Mutating a nanobody against a bacterial conserved domain protein

The target is a conserved domain protein from bacteria: MQLRYPIDLTIEEYNEQKAWEHAELDHCPFHPEGGCDLARHGTYPRKFPEYCLVPRWYCPSAHKTISLLPDFLASRFPEL

The starting nanobody, numbered sequentially rather than by an antibody scheme: EVQLVESGGGLVQAGGSLRLSCVASGIGADVDNMAWYRQPPGNERDWVATISRKQILYADSVKGRFTVSRDNAKNTLYLQMNSLEPEDTATYYCWDWDRKIWGQGTLVTVSS

Structure prediction before any mutation:
């Protein structure tokens, strides 16, 4: 699942600041009332428009990853 | 105790716009950490957007068309919905992440 992340940074500023390290996802969209162990799950690379890292979380109860996708990146389907 | 009440739903043609409101009322009410969910007819509730103290997040399907905002002075959460499509037809609910309460919902019907 890719969540759109309106960030007030260019991709260059994002990379310079390593903004994926400071991204937060406090709540699971699949489990609004809780009961899942949503956890940070590393990053994955994107190469276009230039190289950057995208932060991921994993929800064990849904067996799904959740990515925070900065606005300067295009969406991808299916989400894996 | 805090209660959430949505309003602003109705019938609108495809391509149209609506603005939904969610008013939080009661002692200690705030809209600091909120979300919009929607339930299409015959389907489960789907996440639409989050507005927390630190960030705003959107579902990919509504990004660029929907804008979430709040007015803390009025304890009110808003959802501005533009370029509405028939697939946006649903009951829209506000949700409080901190208090774990739902509003009662407001129906949006988008006709082709």
């Amino acid at each position: 699942m890719q969540l759109r992340y309106p960030i007030d940074l260019t991709i260059e500023e994002y990379n310079e600041q390593k903004a994926w390290e400071h991204a937060e996802l406090d709540h699971c969209p699949f489990h609004p009332e809780g009961g899942c162990d949503l956890a940070r799950h590393g990053t994955y690379p994107r190469k276009f428009p230039e190289y950057c890292l995208v932060p991921r979380w994993y929800c064990p109860s849904a067996h799904k990853t959740i990515s925070l996708l900065p606005d300067f990146l295009a969406s991808r389907f299916p989400e894996l | 105790e805090v209660q959430l009440v949505e309003s602003g739903g109705g019938l609108v043609q495809a391509g149209g716009s609506l603005r939904l409101s969610c008013v939080a009322s009661g002692i200690g009410a705030d809209v600091d950490n909120m979300a919009w969910y929607r339930q299409p007819p015959g389907n489960e509730r789907d996440w639409v957007a989050t507005i927390s103290r630190k960030q705003i997040l959107y579902a990919d399907s509504v990004k660029g068309r929907f804008t979430v905002s709040r007015d803390n002075a009025k304890n009110t959460l808003y959802l501005q919905m533009n370029s509405l499509e028939p697939e946006d037809t649903a009951t829209y609910y506000c949700w409080d992440w901190d208090r774990k309460i739902w509003g009662q919902g407001t129906l949006v019907t988008v006709s082709s």

All structures and binding outcomes here come from computation, not from experimental measurement.

Up, down, or flat: where does predicted binding go after the binder mutations V31I and K54T?

Result: Flat, so the starting design remains the parent sequence. Binder position 31, in CDR1, makes no lasting contact as either valine or isoleucine. In CDR2, Lys54 forms a salt bridge with target Glu24, which threonine only grazes. That salt bridge seems dispensable, although the two mutations are not tested separately.

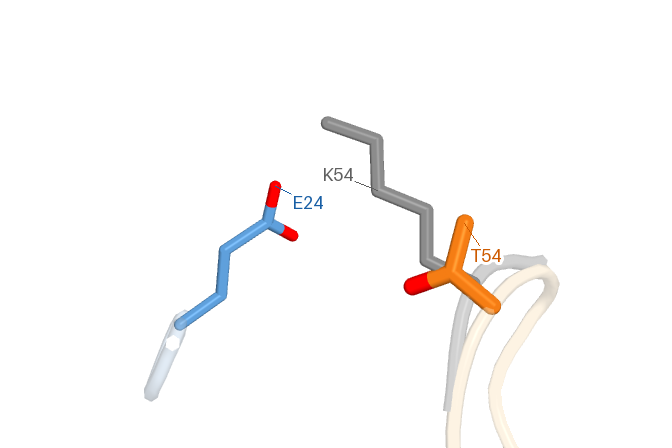
K54T beside target Glu24, with the old side chain in gray, the new one in orange and the target in blue. Each close-up shows one of several predicted models, with close polar atoms joined by dashes; the description keeps to bonds found in a majority of the models.

Should the L57A variant be considered a downgrade from the parent sequence?

Result: Yes, a large predicted downgrade. Leu57 in the binder's CDR2 rests against Tyr5 and Leu68 on the target's strands, and with alanine no reliable binding pose emerges. Trimming the side chain to a methyl group probably removes hydrophobic packing that helps seat CDR2.

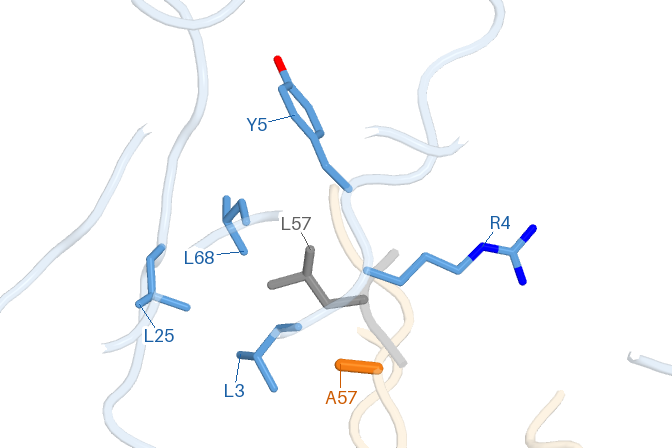
L57A among target Leu3, Arg4, Tyr5, Leu25 and Leu68.

Which is predicted to bind the target more tightly, the K100R variant or the parent sequence?

Result: The parent sequence. Lys100 in the binder's CDR3 only brushes target Glu33, whereas arginine forms a hydrogen bond to that residue's backbone. An added hydrogen bond would ordinarily look helpful, so the contacts do not explain the decline.

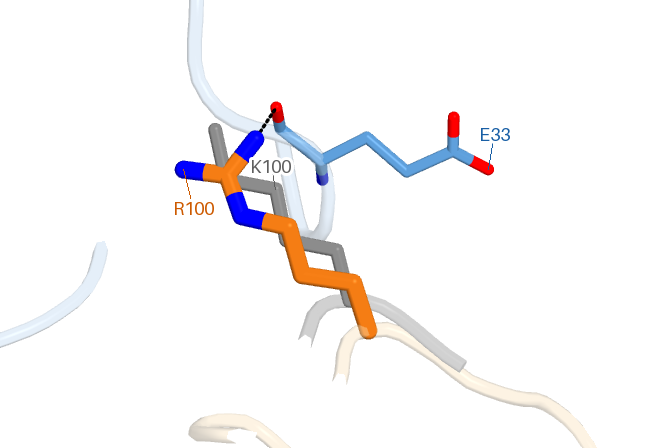
K100R next to target Glu33.

Is predicted binding lost with Q55I?

Result: Yes, it declines sharply. Gln55 in the binder's CDR2 hydrogen-bonds to the backbone of Glu24 in a target loop, and the isoleucine variant cannot be placed on the target with confidence. A likely reason is that exposed loop backbone needs a well-positioned polar partner, which a branched hydrocarbon side chain cannot supply.

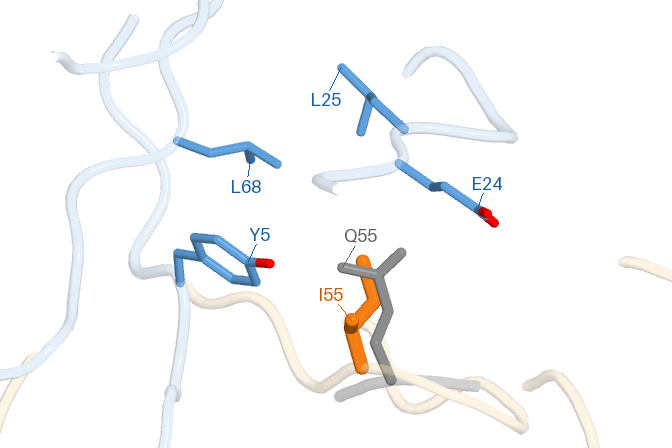
Q55I with target Tyr5, Glu24, Leu25 and Leu68.

Does modelled binding go up, go down, or stay flat after Y58W?

Result: Up, and this variant becomes the parent sequence. Tyr58 in the binder's CDR2 makes a backbone-to-backbone hydrogen bond with target Arg4 and lies against Pro6. Tryptophan keeps both contacts and extends the packing to target Arg4, Tyr5 and Asp71. Nearby, binder Asp60 gains packing and a backbone-to-backbone hydrogen bond with target Gln2. The larger indole ring appears to cover more of the target's strands while preserving the main-chain pairing.

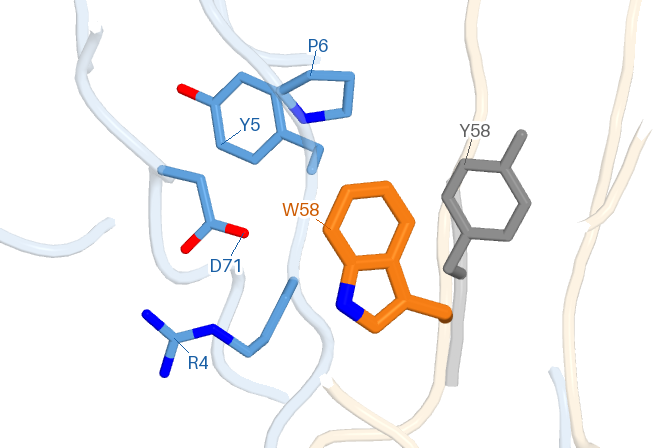
Y58W with target Arg4, Tyr5, Pro6 and Asp71.

Would W95N count as a downgrade from the parent sequence?

Result: Yes, the prediction is a severe downgrade. Trp95 in the binder's CDR3 sits against target Pro32 and Glu33, and with asparagine the complex has no convincing arrangement. Proline rings pack well on aromatic faces, and a small polar amide probably cannot replace that broad surface.

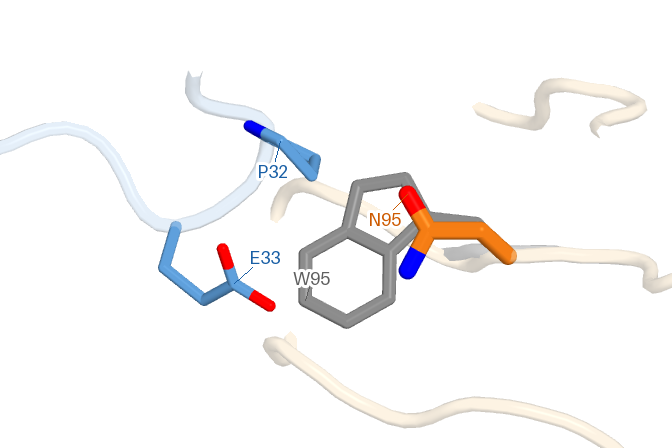
W95N beside target Pro32 and Glu33.

Between the K100S variant and the parent sequence, which is expected to bind more tightly?

Result: The parent sequence. Binder Lys100 has only a glancing contact with target Glu33, and serine has no persistent contact at all. Losing a positive charge near a glutamate might matter, but arginine keeps the charge and also fares worse. The preference seems specific to lysine, for reasons the contacts leave unclear.

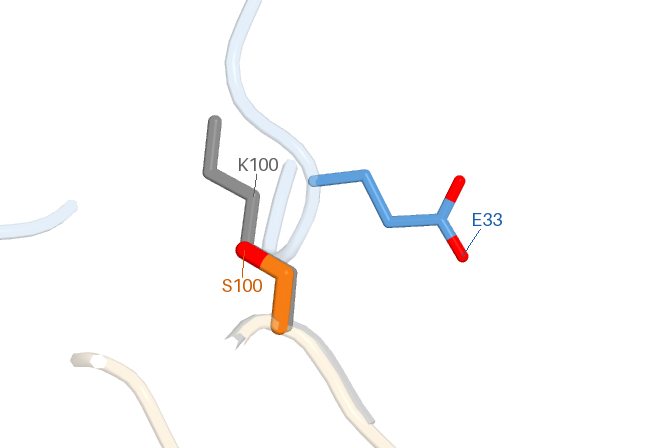
K100S shown with target Glu33.

Is computed binding lost with L57I and A59P together?

Result: Yes, it declines. Binder Leu57 leans on target Tyr5 in the parent sequence, while isoleucine meets target Leu3 and Leu68 instead. Further along CDR2, Ala59 skims target Gln2, and proline skims both Gln2 and Leu3. Binder Ile56 also gains packing against target Pro6. The lost tyrosine contact or proline's constraint on the backbone could outweigh these additions, but the pair does not separate the two possibilities.

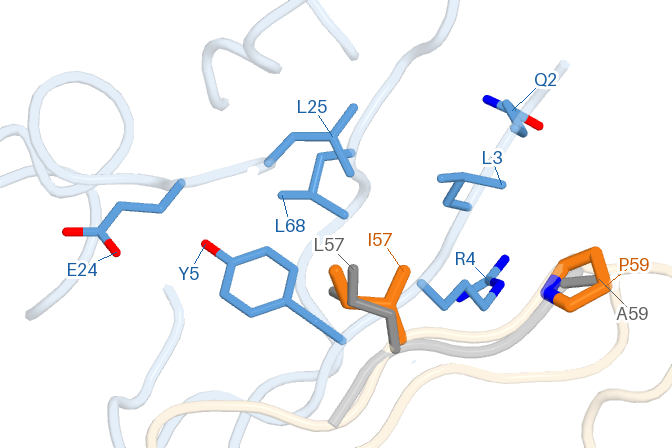
L57I and A59P among target residues including Gln2, Leu3, Tyr5 and Leu68.

Up, down, or flat: what is predicted for binding after I56H and L57K?

Result: Down, by a wide margin. In the parent sequence, binder Ile56 lightly touches target Arg4, Tyr5 and Pro6, and binder Leu57 packs against that same Tyr5. The variant finds no dependable pose. Placing a charged lysine on a largely hydrophobic patch is a plausible cause, though the histidine may contribute.

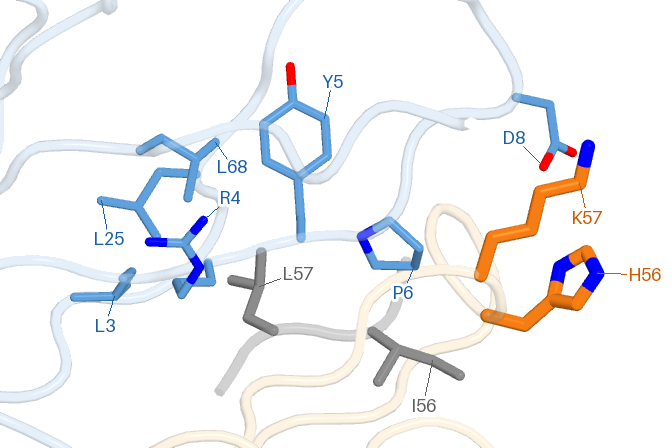
L57K and I56H laid onto the parent sequence's pose, with target residues including Arg4, Tyr5, Pro6 and Leu68.

Should L57G be regarded as a downgrade from the parent sequence?

Result: Yes, a predicted downgrade. Binder position 57 gives up its packing on target Tyr5, the glycine scarcely reaches target Leu3, and the pose shifts. Binder Gln55 now lies against target Leu3 and Leu25, and the backbone hydrogen bond with target Arg4 passes from binder Trp58 to Ile56. Trp58 also stops packing on that arginine, and binder Asn33 loses its hydrogen bond to target His27.

Leucine thus seems to help hold CDR2 in register. The alternative pose may be why glycine costs less than alanine, although the two mutations are made in different parent sequences.

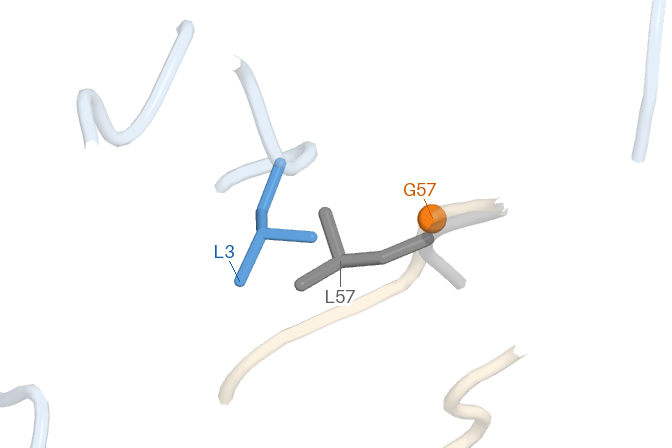
L57G near target Leu3, with the old binder laid onto the new pose.

Compare the variant carrying N33T and Q55Y with the parent sequence: which has the tighter modelled binding?

Result: The parent sequence, by far. In the binder's CDR1, threonine replaces the hydrogen bond from Asn33 to target His27 with simple packing. Tyrosine at binder position 55 loses the hydrogen bond to the backbone of target Glu24 and hardly meets Asp26. Binder Ile56 gains packing on target Pro6, but binder Asp60 loses its contacts with target Gln2 and its packing on Arg4. Given the Q55I result, removing glutamine is the stronger suspect, though it is not isolated here.

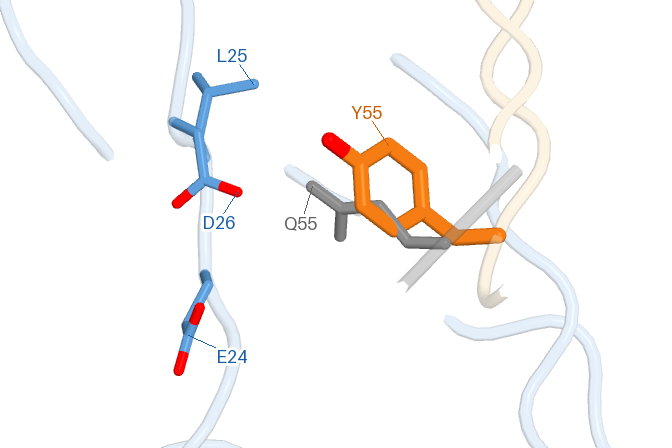
Q55Y beside target Glu24, Leu25 and Asp26.

Is binding expected to be lost with K54I and L57F?

Result: Yes, predicted binding falls steeply. In the parent sequence, binder Lys54 forms salt bridges with target Glu24 and Asp26, and binder Leu57 rests on target Tyr5. No trustworthy pose is found for the variant. Isoleucine removes a charge beside an acidic loop, and the rigid phenylalanine ring may fit poorly where leucine sits. The earlier tolerance of threonine at 54 points toward position 57, but either mutation could be harmful.

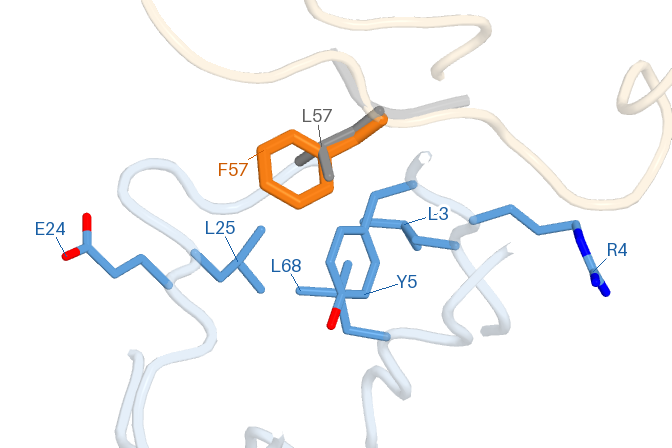
L57F laid onto the parent sequence's pose, with target residues including Leu3, Tyr5, Leu25 and Leu68.

Up, down, or flat: how does computed binding respond to L57P and W58Y?

Result: Far down. Proline at binder position 57 packs against target Leu3 rather than Tyr5. Tyrosine at 58 keeps the backbone bond to target Arg4 and the contact with Pro6, but gives up tryptophan's wider coverage. Binder Lys54 and Gln55 gain packing on target Glu24 and Tyr5, respectively, while target Arg4 loses both its packing with binder Asp60 and its like-charge encounter with binder Lys63. Undoing Y58W probably accounts for part of the drop, and proline, which suits strand pairing poorly, may add to it.

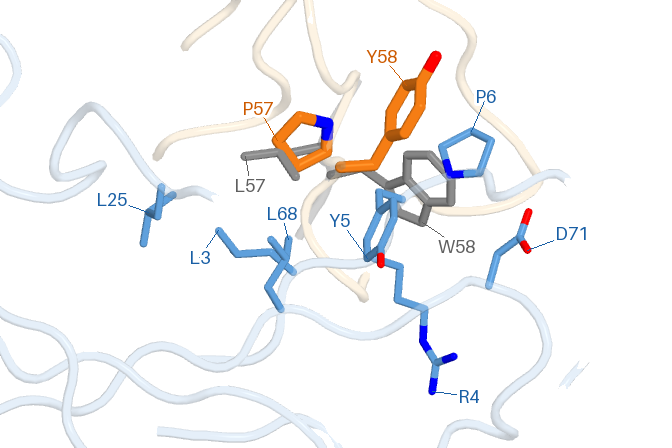
W58Y and L57P among target residues including Leu3, Arg4, Tyr5, Pro6 and Asp71.

Is the variant with K54R and A59T a downgrade from the parent sequence?

Result: No, it is a predicted upgrade, and both mutations join Y58W in the parent sequence. Binder Arg54 makes the same salt bridges as lysine, to target Glu24 and Asp26. Binder Thr59 brushes target Met1 as well as the Gln2 that alanine reaches. In the framework, binder Lys63 loses its salt bridge with target Asp71, but also its contact with the like-charged target Arg4. Arginine's broad charged group may span two carboxylates better, and reduced repulsion may help, but neither mutation can be credited alone.

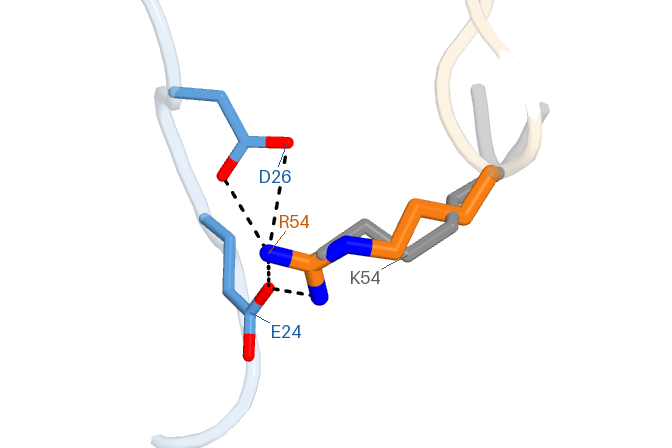
K54R beside target Glu24 and Asp26.

Which should bind more tightly by prediction, the variant with R54I and Q55S or the parent sequence?

Result: The parent sequence, by a large margin. Binder Arg54 pairs with the charges of target Glu24 and Asp26, while binder Gln55 hydrogen-bonds to their backbone. With both replaced, no pose can be assigned confidently. Isoleucine has no charge and serine may be too short to reach, so the variant probably loses both holds on this loop.

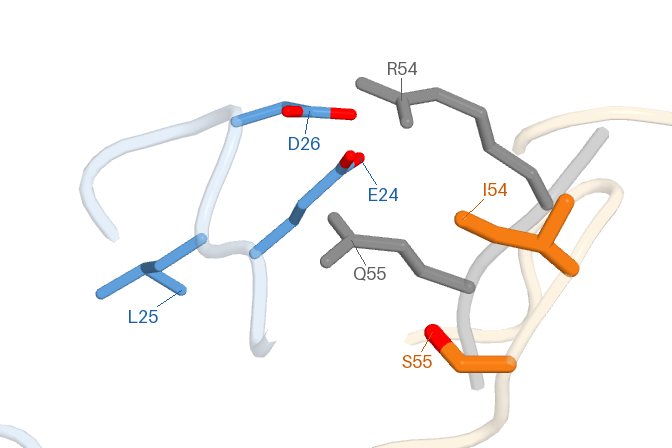
R54I and Q55S with target Glu24, Leu25 and Asp26.

Is predicted binding lost with N33G and T59I?

Result: No, it is gained, and this variant becomes the parent sequence. Glycine at binder position 33 gives up the hydrogen bond to target His27 and makes no stable contact. Binder Ile59 packs against target Met1, which threonine only grazes, and binder Arg54 adds packing on target Asp26. A hydrophobic side chain meeting methionine is a plausible source of the gain, though glycine could also let the binder settle differently. The Asn33 hydrogen bond appears unnecessary in this setting.

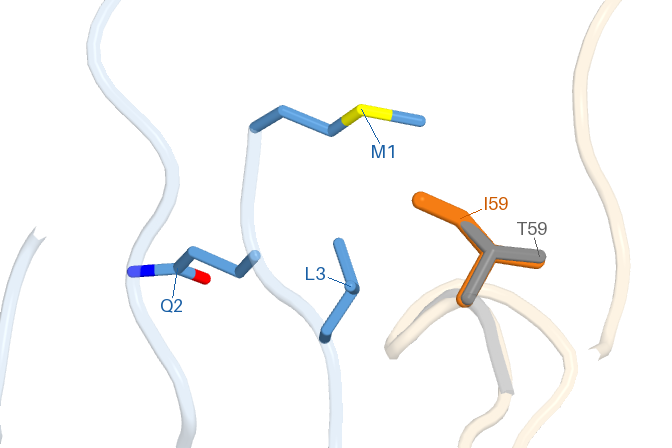
T59I beside target Met1, Gln2 and Leu3.

The best design overall carries N33G, K54R, Y58W and A59I relative to the start. Its modelled interface is confident, and it is predicted to bind far better than the starting nanobody.

Its sequence is: EVQLVESGGGLVQAGGSLRLSCVASGIGADVDGMAWYRQPPGNERDWVATISRRQILWIDSVKGRFTVSRDNAKNTLYLQMNSLEPEDTATYYCWDWDRKIWGQGTLVTVSS

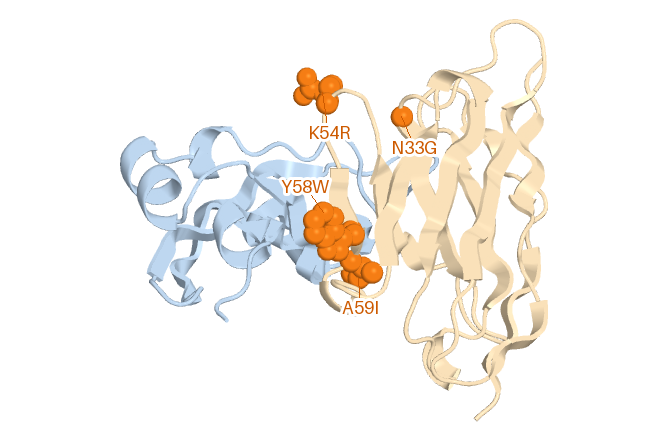
The whole final complex, with the target in pale blue, the binder in pale orange and the side chains that differ from the start as orange spheres.

What does this target want from a binder?

Along the target's strands, the predictions favor backbone pairing supported by well-fitted hydrophobic side chains. Binder Trp58, the one improvement shown in isolation, covers target Arg4, Tyr5, Pro6 and Asp71. Binder Leu57 fits against target Tyr5 and Leu68, and every variant that replaces it fares worse. Around them, binder Ile56 meets target Pro6, binder Ile59 meets target Met1, and binder Asp60 pairs with the backbone of target Gln2 and forms a salt bridge with Arg4.

At target Glu24 and Asp26, the predictions favor polar partners: glutamine at binder position 55 for the backbone and, less certainly, arginine at 54 for the charges. From target His27 to Glu33, the modelled interface relies on aromatic side chains, namely binder Trp95 and Trp97 in CDR3 and Tyr37, Trp47 and Trp102 in the framework, though only Trp95 is tested by mutation.

The predictions argue against shrinking Leu57 or Trp95, putting a hydrophobic residue at 55, or exchanging Lys100 for arginine or serine. Variants with a charge or an aromatic ring at 57, or proline at 57 or 59, also fare worse, always alongside a second mutation. A single hydrogen bond is a poor guide here, since predicted binding can fall when one is added and rise when one is lost.